# Side-chain changes in a minibinder against an RmlD-like domain

A helical leucine, set among small nonpolar residues beside a β-strand, marks the site considered here on the RmlD-like substrate binding domain-containing protein from Actinomycetes. All structures and mutation effects are inferred from computational predictions, not measured.

Target sequence: MPDPVTPYGAAKAAAETGVLLVHPGAVVARTSLIIGDGKSEHERAVHELATGARDGVLFTDDIRCPVHVADLAAALLELASADTSGMHHLGGSEALSRHELGTLIARRDGLDATQLPTGLRAHTALRGPLDVRLDSRATQRRLRTTLRGAHQFLTPTA

Starting binder, 67 residues: MEKEKKFPDLQLYLVKKGKEIYLVAATPSKPKKFIRIPLPDNSKISDDLIDKLKELLEDFEDMIEKN

Here is the predicted structure of the unmutated complex.
Amino acid sequence: MPDPVTPYGAAKAAAETGVLLVHPGAVVARTSLIIGDGKSEHERAVHELATGARDGVLFTDDIRCPVHVADLAAALLELASADTSGMHHLGGSEALSRHELGTLIARRDGLDATQLPTGLRAHTALRGPLDVRLDSRATQRRLRTTLRGAHQFLTPTA
Amino acid sequence: MEKEKKFPDLQLYLVKKGKEIYLVAATPSKPKKFIRIPLPDNSKISDDLIDKLKELLEDFEDMIEKN
């Protein structure tokens, strides 16, 4: 019988519950798509789709709460510095489809968003949930760092 | 029987032990990656420390997206 308290057993049993059983003082953060200042795979994919360098589509039925990497990093360090433990949601404050996110990235980066192809993930063989919204309001109340929504952090500067 | 929603694509585990932080990234389908982040003093969160963590988080995201 596998030992459920080993790292292997904890990984097989469940991610969040297993971590807290082994490390009861841990902070377990649920996050969403991590968006940077041009460096993430999400941004690279949008650039390549908009210029035709990559085949594929941006799904209109795949809903997430993208978070800026700087907000996420600052929030993680805030939680680590506090005497906190347990589950925290660290997603951005807005729910968007992958296509809506791609449109915002394209516009920030001076690309033609009308060139972004669209599709439905429900019509593909891809597995997993389509709508994965994170409600980060409870954690946000504990933070001085604002977990910005995508319209806030992807707006071009002046 | 009710169906539960899956967790988000990326889960980050932050374990504080003394003056050290362990950042663990996991997906539902793949084994975890571990990065140790020594925090020599947590009385101030510097821009340099935030920048280092940003780089680590981007590396985790790239790893997750390729799976």
């Amino acid at each position: 019988m596998p030992d459920p308290v080993t790292p292997y057993g904890a990984a097989k049993a469940a991610a969040e519950t297993g971590v807290l059983l082994v490390h009861p003082g841990a902070v377990v953060a649920r996050t969403s798509l991590i968006i940077g200042d041009g460096k993430s795979e999400h941004e690279r994919a949008v650039h390549e789709l908009a210029t035709g360098a990559r085949d594929g589509v941006l799904f209109t039925d795949d809903i997430r709460c993208p978070v800026h990497v700087a907000d996420l990093a600052a929030a993680l360090l805030e939680l680590a510095s506090a005497d906190t433990s347990g589950m925290h949601h660290l997603g951005g404050s807005e729910a968007l489809s992958r296509h809506e996110l791609g449109t915002l990235i394209a516009r920030r980066d001076g690309l033609d968003a009308t060139q972004l192809p669209t599709g439905l993930r429900a019509h593909t063989a891809l597995r997993g949930p389509l709508d994965v919204r994170l409600d980060s309001r409870a954690t946000q109340r504990r933070l001085r760092t604002t977990l910005r929504g995508a319209h806030q952090f992807l707006t071009p500067t002046a | 029987m009710e169906k539960e929603k899956k967790f988000p694509d990326l889960q980050l585990y932050l374990v504080k032990k003394g003056k050290e932080i362990y950042l663990v990234a996991a997906t539902p389908s793949k084994p975890k990656k571990f990065i140790r982040i020594p925090l020599p003093d947590n009385s101030k969160i510097s821009d340099d420390l935030i920048d280092k963590l940003k780089e680590l988080l981007e590396d985790f995201e790239d790893m997750i997206e390729k799976n």

Initially, binder L10, L12 and L14 pair through their backbones with target T31, A29 and V27. The binder helix lays L53 and L57 against that leucine, target L76, and its neighbours. Each variant is made from the best design so far, the incumbent.

## 1. L12P+L14A+E61Q+M63F

With L12P+L14A+E61Q+M63F, the predicted hold on the target tightens. The binder strand slips by two residues, so that P12, A14 and K16 now pair with target T31, A29 and V27. Proline lacks an amide hydrogen, which may disfavor the old register, but its carbonyl can still accept a hydrogen bond. Binder Q61 keeps the hydrogen bond to the target I34 backbone, and F63 makes no lasting contact. No mutation can be credited alone, and all four are carried forward.

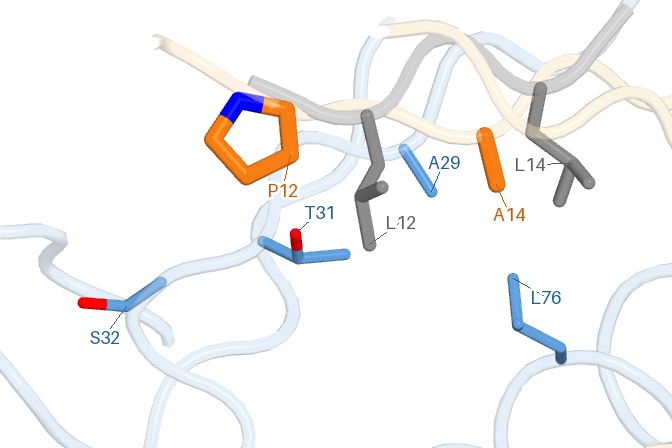
L14A and L12P near target A29, T31, S32 and L76, with the old binder laid onto the new pose; old side chains are gray, new ones orange and target residues blue. The close-ups each come from a single predicted structure, whose polar contacts are dashed; the description keeps to bonds found in a majority of the models.

## 2. I21E+I45T

Predicted binding with I21E+I45T worsens greatly, and the binder cannot be placed reliably. In the incumbent, I21 rests on target L76 and A80, and I45 on target L77. A carboxylate and a smaller polar side chain probably cover this nonpolar surface poorly.

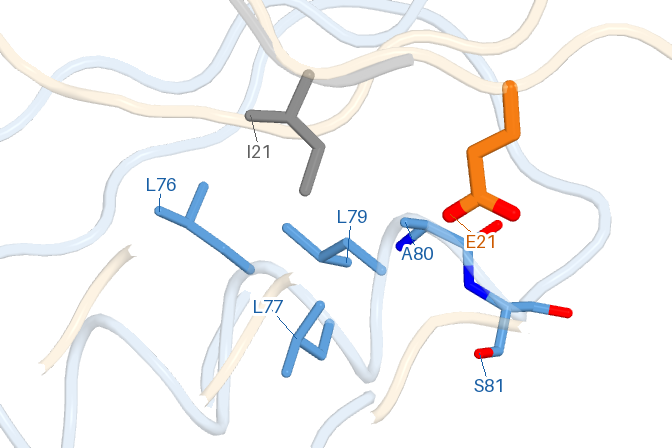
I21E, laid onto the incumbent's pose, with target L76, L77, L79, A80 and S81.

## 3. Y13E

When Y13E is applied, modelled contact with the target weakens. The tyrosine lies against target V28, whereas the glutamate, in a different pose, meets target P7 and Y8 and hydrogen-bonds to the latter's backbone. A charge within the pairing strand appears less suitable than an aromatic ring.

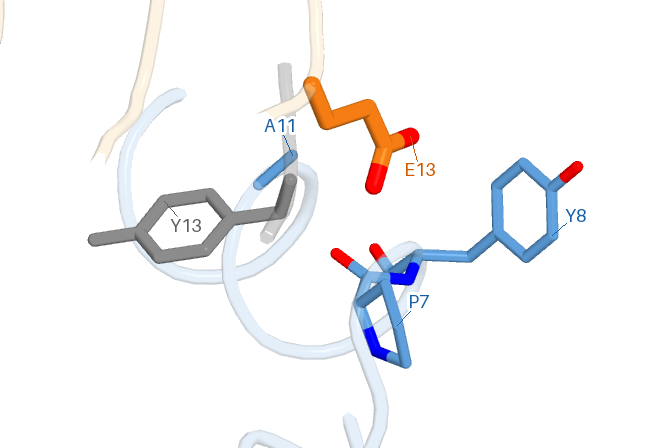
Y13E with target P7, Y8 and A11, the old binder laid onto the new pose.

## 4. L23D+L57E+E65P+K66E

Computed engagement by the L23D+L57E+E65P+K66E variant wanes sharply, leaving no dependable pose. Binder L57 ordinarily nestles among target I34, V69, L72, A73 and L76, where burying glutamate should be costly. E65P also removes the carboxylate that pairs with target R98 and may distort the helix, while L23D puts charge near target L76. Their separate effects are unresolved.

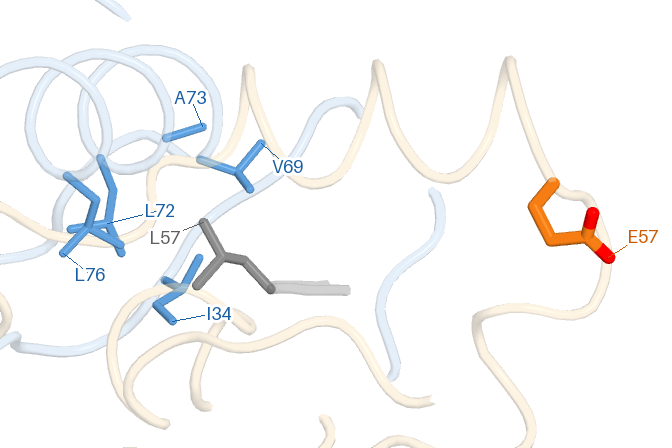
L57E, laid onto the incumbent's pose, with target I34, V69, L72, A73 and L76.

## 5. P12I+K16E+K54E+E65A

The P12I+K16E+K54E+E65A variant is predicted to bind worse, and its placement is uncertain. In the incumbent, K16 lies against target V27 and A80, and K54 against target V69 and A70. Glutamate offers these nonpolar residues less hydrocarbon than lysine does. Losing the strand proline or the salt bridge to target R98 could also contribute.

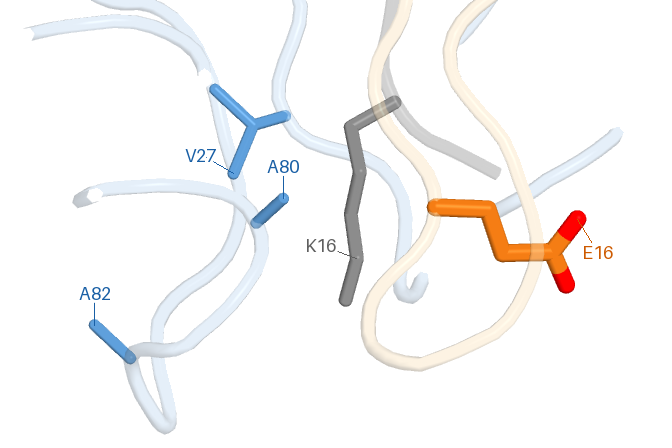
K16E with target V27, A80 and A82.

## 6. K30E+D62N

Under K30E+D62N, the interface is expected to become stronger. Binder position 30 has no persistent target contact in either form. Binder D62 touches target S40 and E41 and bonds to the E41 backbone, while N62 only grazes E41. Elsewhere, binder Y13 reaches target R30, and binder Q61 hydrogen-bonds to target H42. Relief of repulsion near target E41 is conceivable, but neither mutation is isolated. Both pass into the new incumbent.

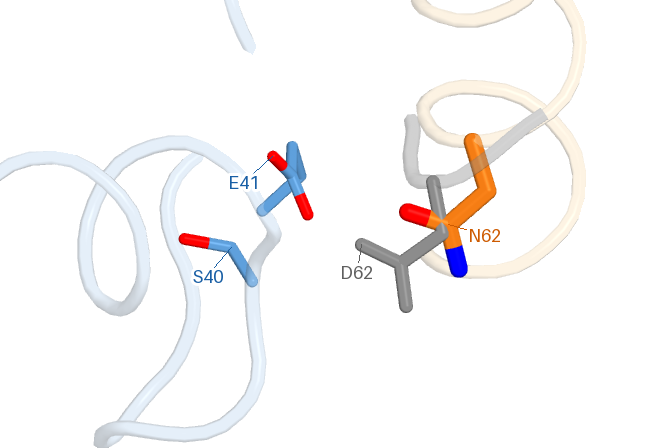
D62N with target S40 and E41.

## 7. K54L

With K54L, the modelled hold on the target is essentially unchanged. Leucine covers target V69 and A70 as lysine does, suggesting that this contact needs a hydrocarbon stretch but no positive charge. Binder L57 loses touch with target I34, and the incumbent stays.

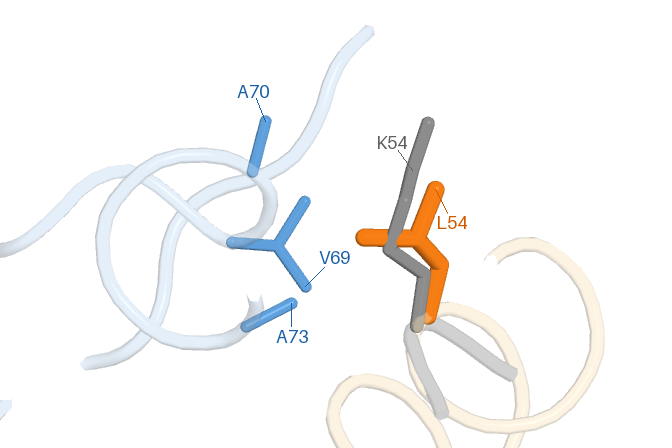
K54L with target V69, A70 and A73.

## 8. E2H+T27E+K54V+E65Y

Computed binding with E2H+T27E+K54V+E65Y worsens markedly, and the pose shifts. Binder E2 touches target F59 and forms a salt bridge with target R98; histidine does neither. Binder V54 and Y65 keep their predecessors' partners, and position 27 still lacks a stable contact. A dislodged binder N-terminus may contribute, although an indirect effect of T27E is also possible.

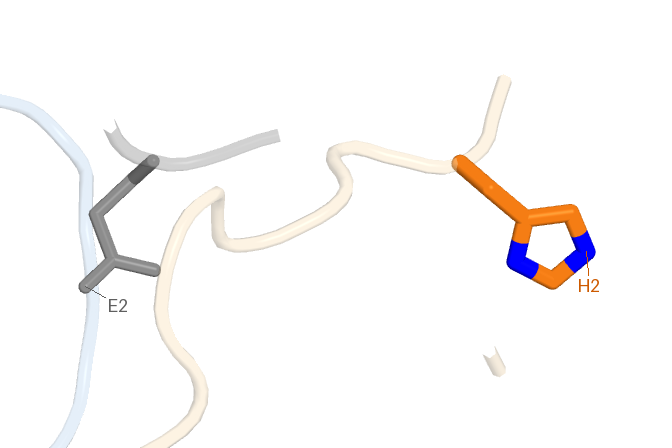
E2H, the old binder laid onto the new pose, with no target residue near enough to draw.

## 9. K16I

When K16I is applied, predicted contact with the target strengthens greatly. Isoleucine preserves the backbone pairing with target V27 and the packing against V27 and A80, and additionally reaches target L76 and L79. A β-branched, nonpolar side chain suits a strand, and here it probably fills the space between the target's strand and helix without bringing a charge. Binder V15 also gains contact with target V19. This single mutation is carried forward.

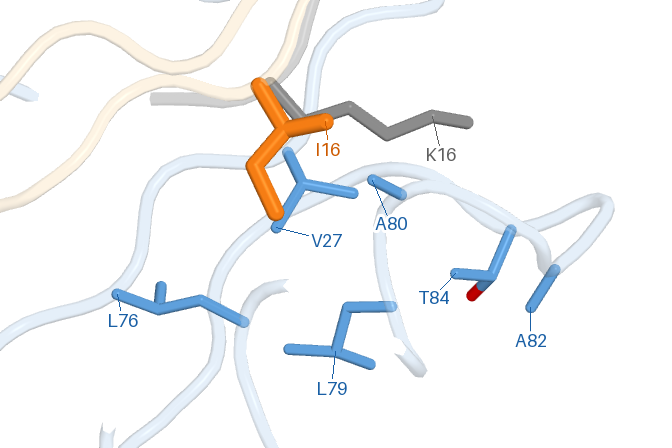
K16I with target V27, L76, L79, A80, A82 and T84.

## 10. F7N+K54I

Modelled engagement by the F7N+K54I variant persists at about the same level. Binder position 7 has no regular partner before or after, and I54 takes over the contact with target V69 and A70. Binder Q61 and E65 gain hydrogen bonds to target H42 without evident benefit, and neither mutation is kept.

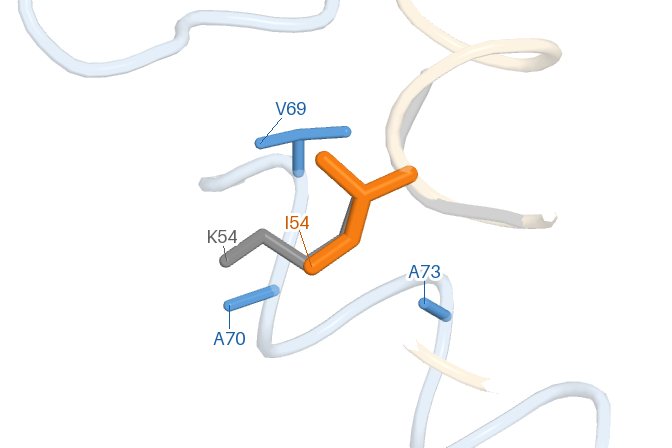
K54I with target V69, A70 and A73.

## 11. K33L+F34Y

The K33L+F34Y variant is expected to bind about as well as the incumbent, which remains in place. Both positions lie on the binder's third strand and neither engages the target consistently, which plausibly explains their tolerance.

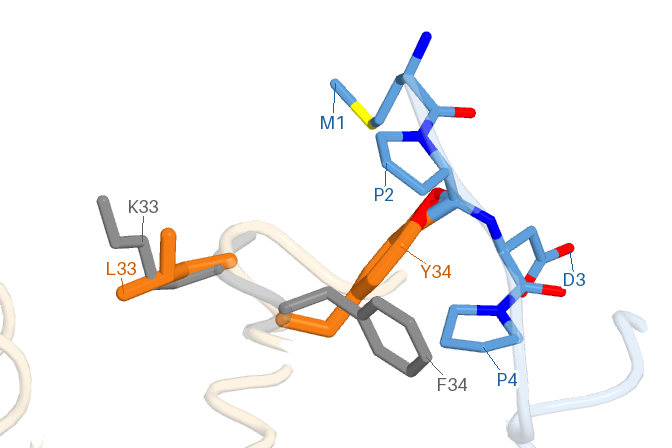
F34Y and K33L with target M1, P2, D3 and P4.

## 12. D9P+Q11S+K54I+E65D

Under D9P+Q11S+K54I+E65D, the computed interface becomes weaker and the pose moves. Binder Q11 lies against target Y8 and K12, whereas the shorter serine makes only a backbone hydrogen bond with K12, and binder P9 merely brushes the target. Binder I54 keeps the usual partners, while D65 trades the salt bridge to target R98 for a hydrogen bond to target H42. Reduced packing at the start of the strand is one possible cause.

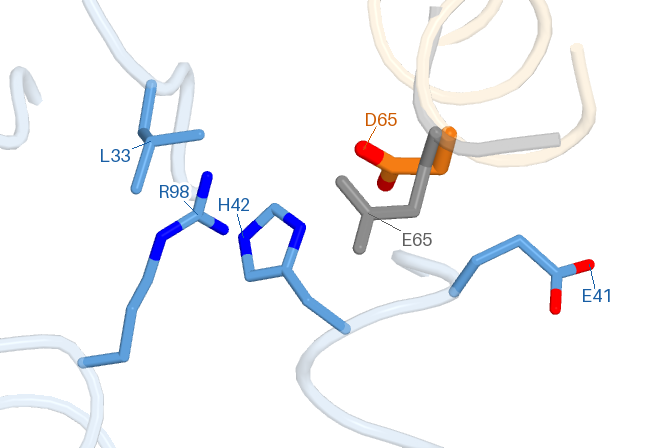
E65D with target L33, E41, H42 and R98.

## 13. E65D

With E65D alone, the predicted hold is about the same, and the incumbent is retained. The shorter acid stays against target E41 and again exchanges target R98 for H42. The salt bridge therefore seems dispensable. Since K54I is tolerated in variant 10, the loss in variant 12 more likely involves D9P, Q11S or the combination.

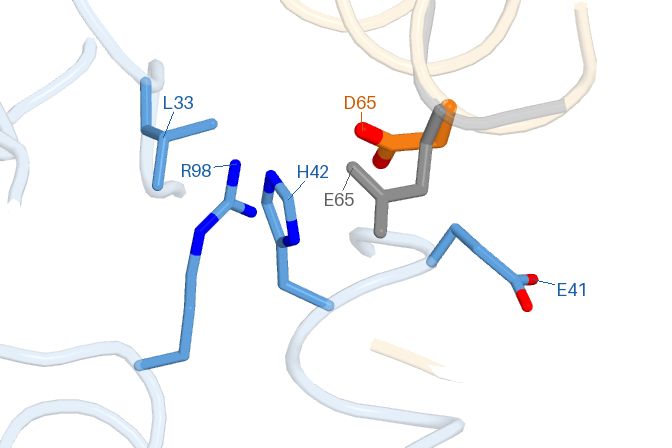
E65D beside target L33, E41, H42 and R98.

## 14. E2D+V15D+I45M+L57E

Modelled binding with E2D+V15D+I45M+L57E worsens severely, with no trustworthy arrangement of the complex. E2D and I45M are fairly conservative changes beside target F59 and L77. V15D, however, puts an acid where the binder meets target V19, and L57E again charges the residue facing target L72 and L76. These two are the likeliest causes, though neither is tested alone.

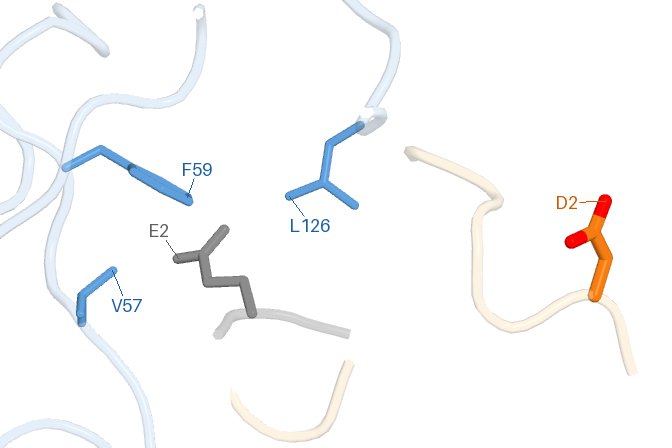
E2D, laid onto the incumbent's pose, with target V57, F59 and L126.

## 15. A26R

When A26R is applied, contact with the target is predicted to weaken. Neither side chain at this second-strand position holds a target contact, yet the pose shifts and binder Q61 leaves target L33. Direct contacts do not explain the result; arginine's bulk may be hard to accommodate.

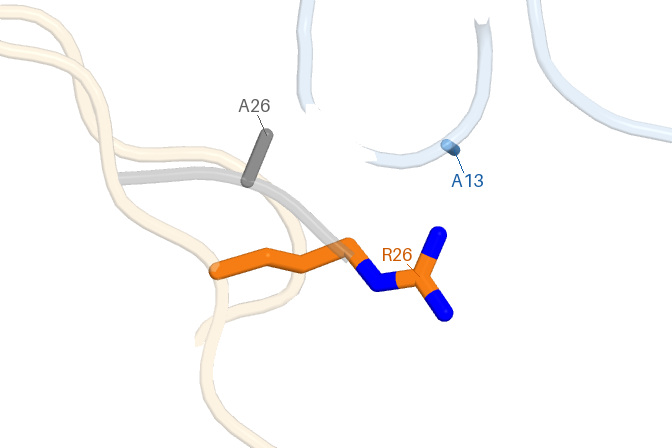
A26R with target A13.

## 16. K17D+T27I

Predicted engagement by the K17D+T27I variant wanes steeply. Binder K17 leans on target H23, while aspartate hydrogen-bonds to it and touches target A26. The pose shifts, and binder I21 comes off target L76. Aspartate's low strand propensity may matter. So may the loss of binder T27, which has no steady target partner but is also replaced in variant 8.

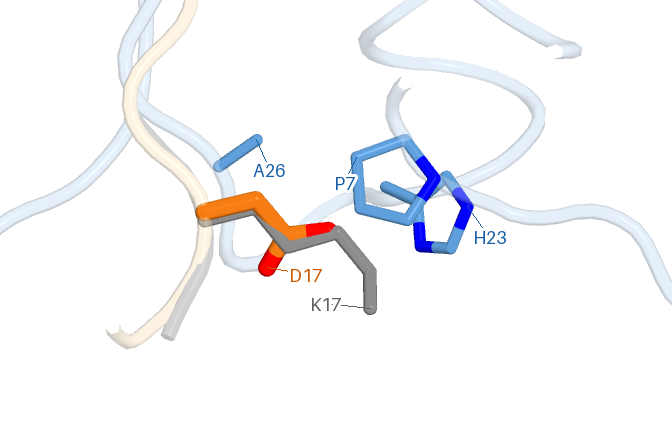
K17D with target P7, H23 and A26.

## 17. Y13F+L49I

The Y13F+L49I variant binds about equally in the prediction and is not adopted. Binder Y13 only skims target V28 through T31, and phenylalanine settles against target E16 and V28. Binder I49 loses the leucine's contact with target L77. The tyrosine hydroxyl appears unnecessary, although opposing effects could cancel.

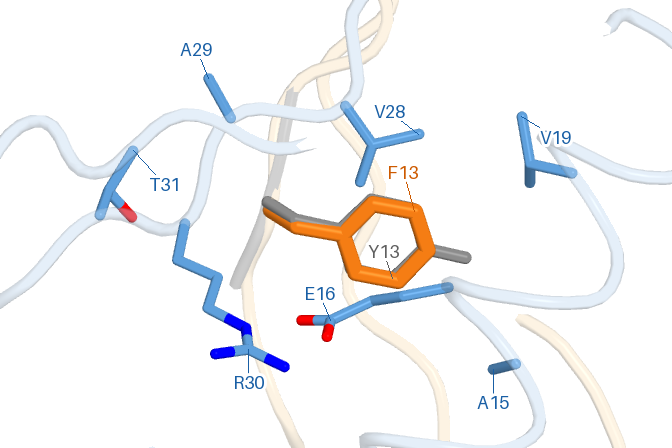
Y13F with target A15, E16, V19 and V28 through T31.

## 18. E2T+D48E+K54I+N62D

Under E2T+D48E+K54I+N62D, the modelled interface becomes neither stronger nor weaker, so the incumbent stands. Binder T2 meets target G56 and V57 in place of F59, while binder E48 has no lasting partner and I54 behaves as before. Binder D62 retains the hydrogen bond to the target E41 backbone. That aspartate returns without net cost cautions against crediting D62N alone in variant 6.

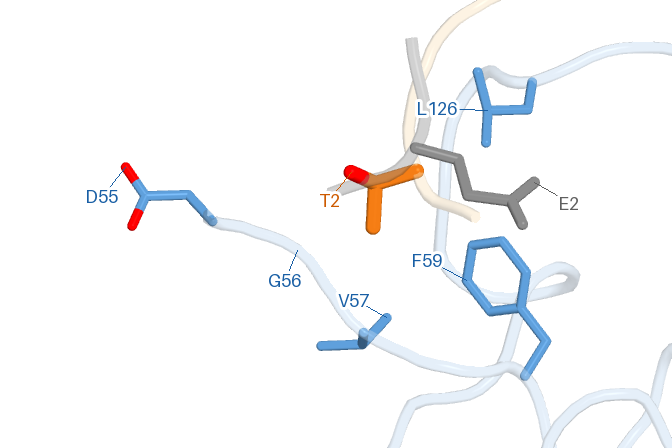
E2T with target D55, G56, V57, F59 and L126.

## The final design

The best design is variant 9, which carries L12P+L14A+K16I+K30E+E61Q+D62N+M63F. It is predicted to bind far better than the start, through a confidently modelled interface.

Final sequence: MEKEKKFPDLQPYAVIKGKEIYLVAATPSEPKKFIRIPLPDNSKISDDLIDKLKELLEDFQNFIEKN

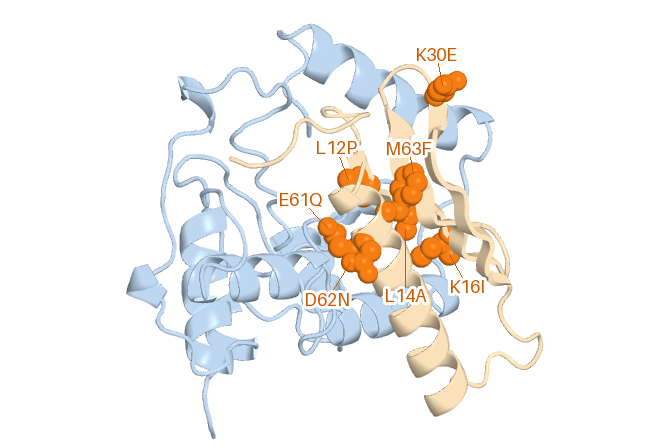
The whole final complex, with the target pale blue, the binder pale orange and side chains that differ from the start as orange spheres.

## What the target wants from a binder

The predictions favor a binder strand whose positions 12, 14 and 16 pair with target T31, A29 and V27. The clearest side-chain preference is for a branched hydrophobe at binder position 16, where isoleucine reaches target V27, L76, L79 and A80. Nonpolar binder I21, I45, L53 and L57 cover the adjoining target helix, and binder V15 meets target V19. An aromatic ring suits binder position 13. At the polar edge, binder Q61 and N62 hydrogen-bond to the backbones of target I34 and E41.

Binder position 54 accepts lysine, leucine or isoleucine, and position 65 either acid. The predictions disfavor glutamate at binder position 13 and arginine at 26. Evidence from combined mutations also argues against acids at binder positions 15, 16, 17, 21 and 57, and for caution in replacing D9, Q11 or T27.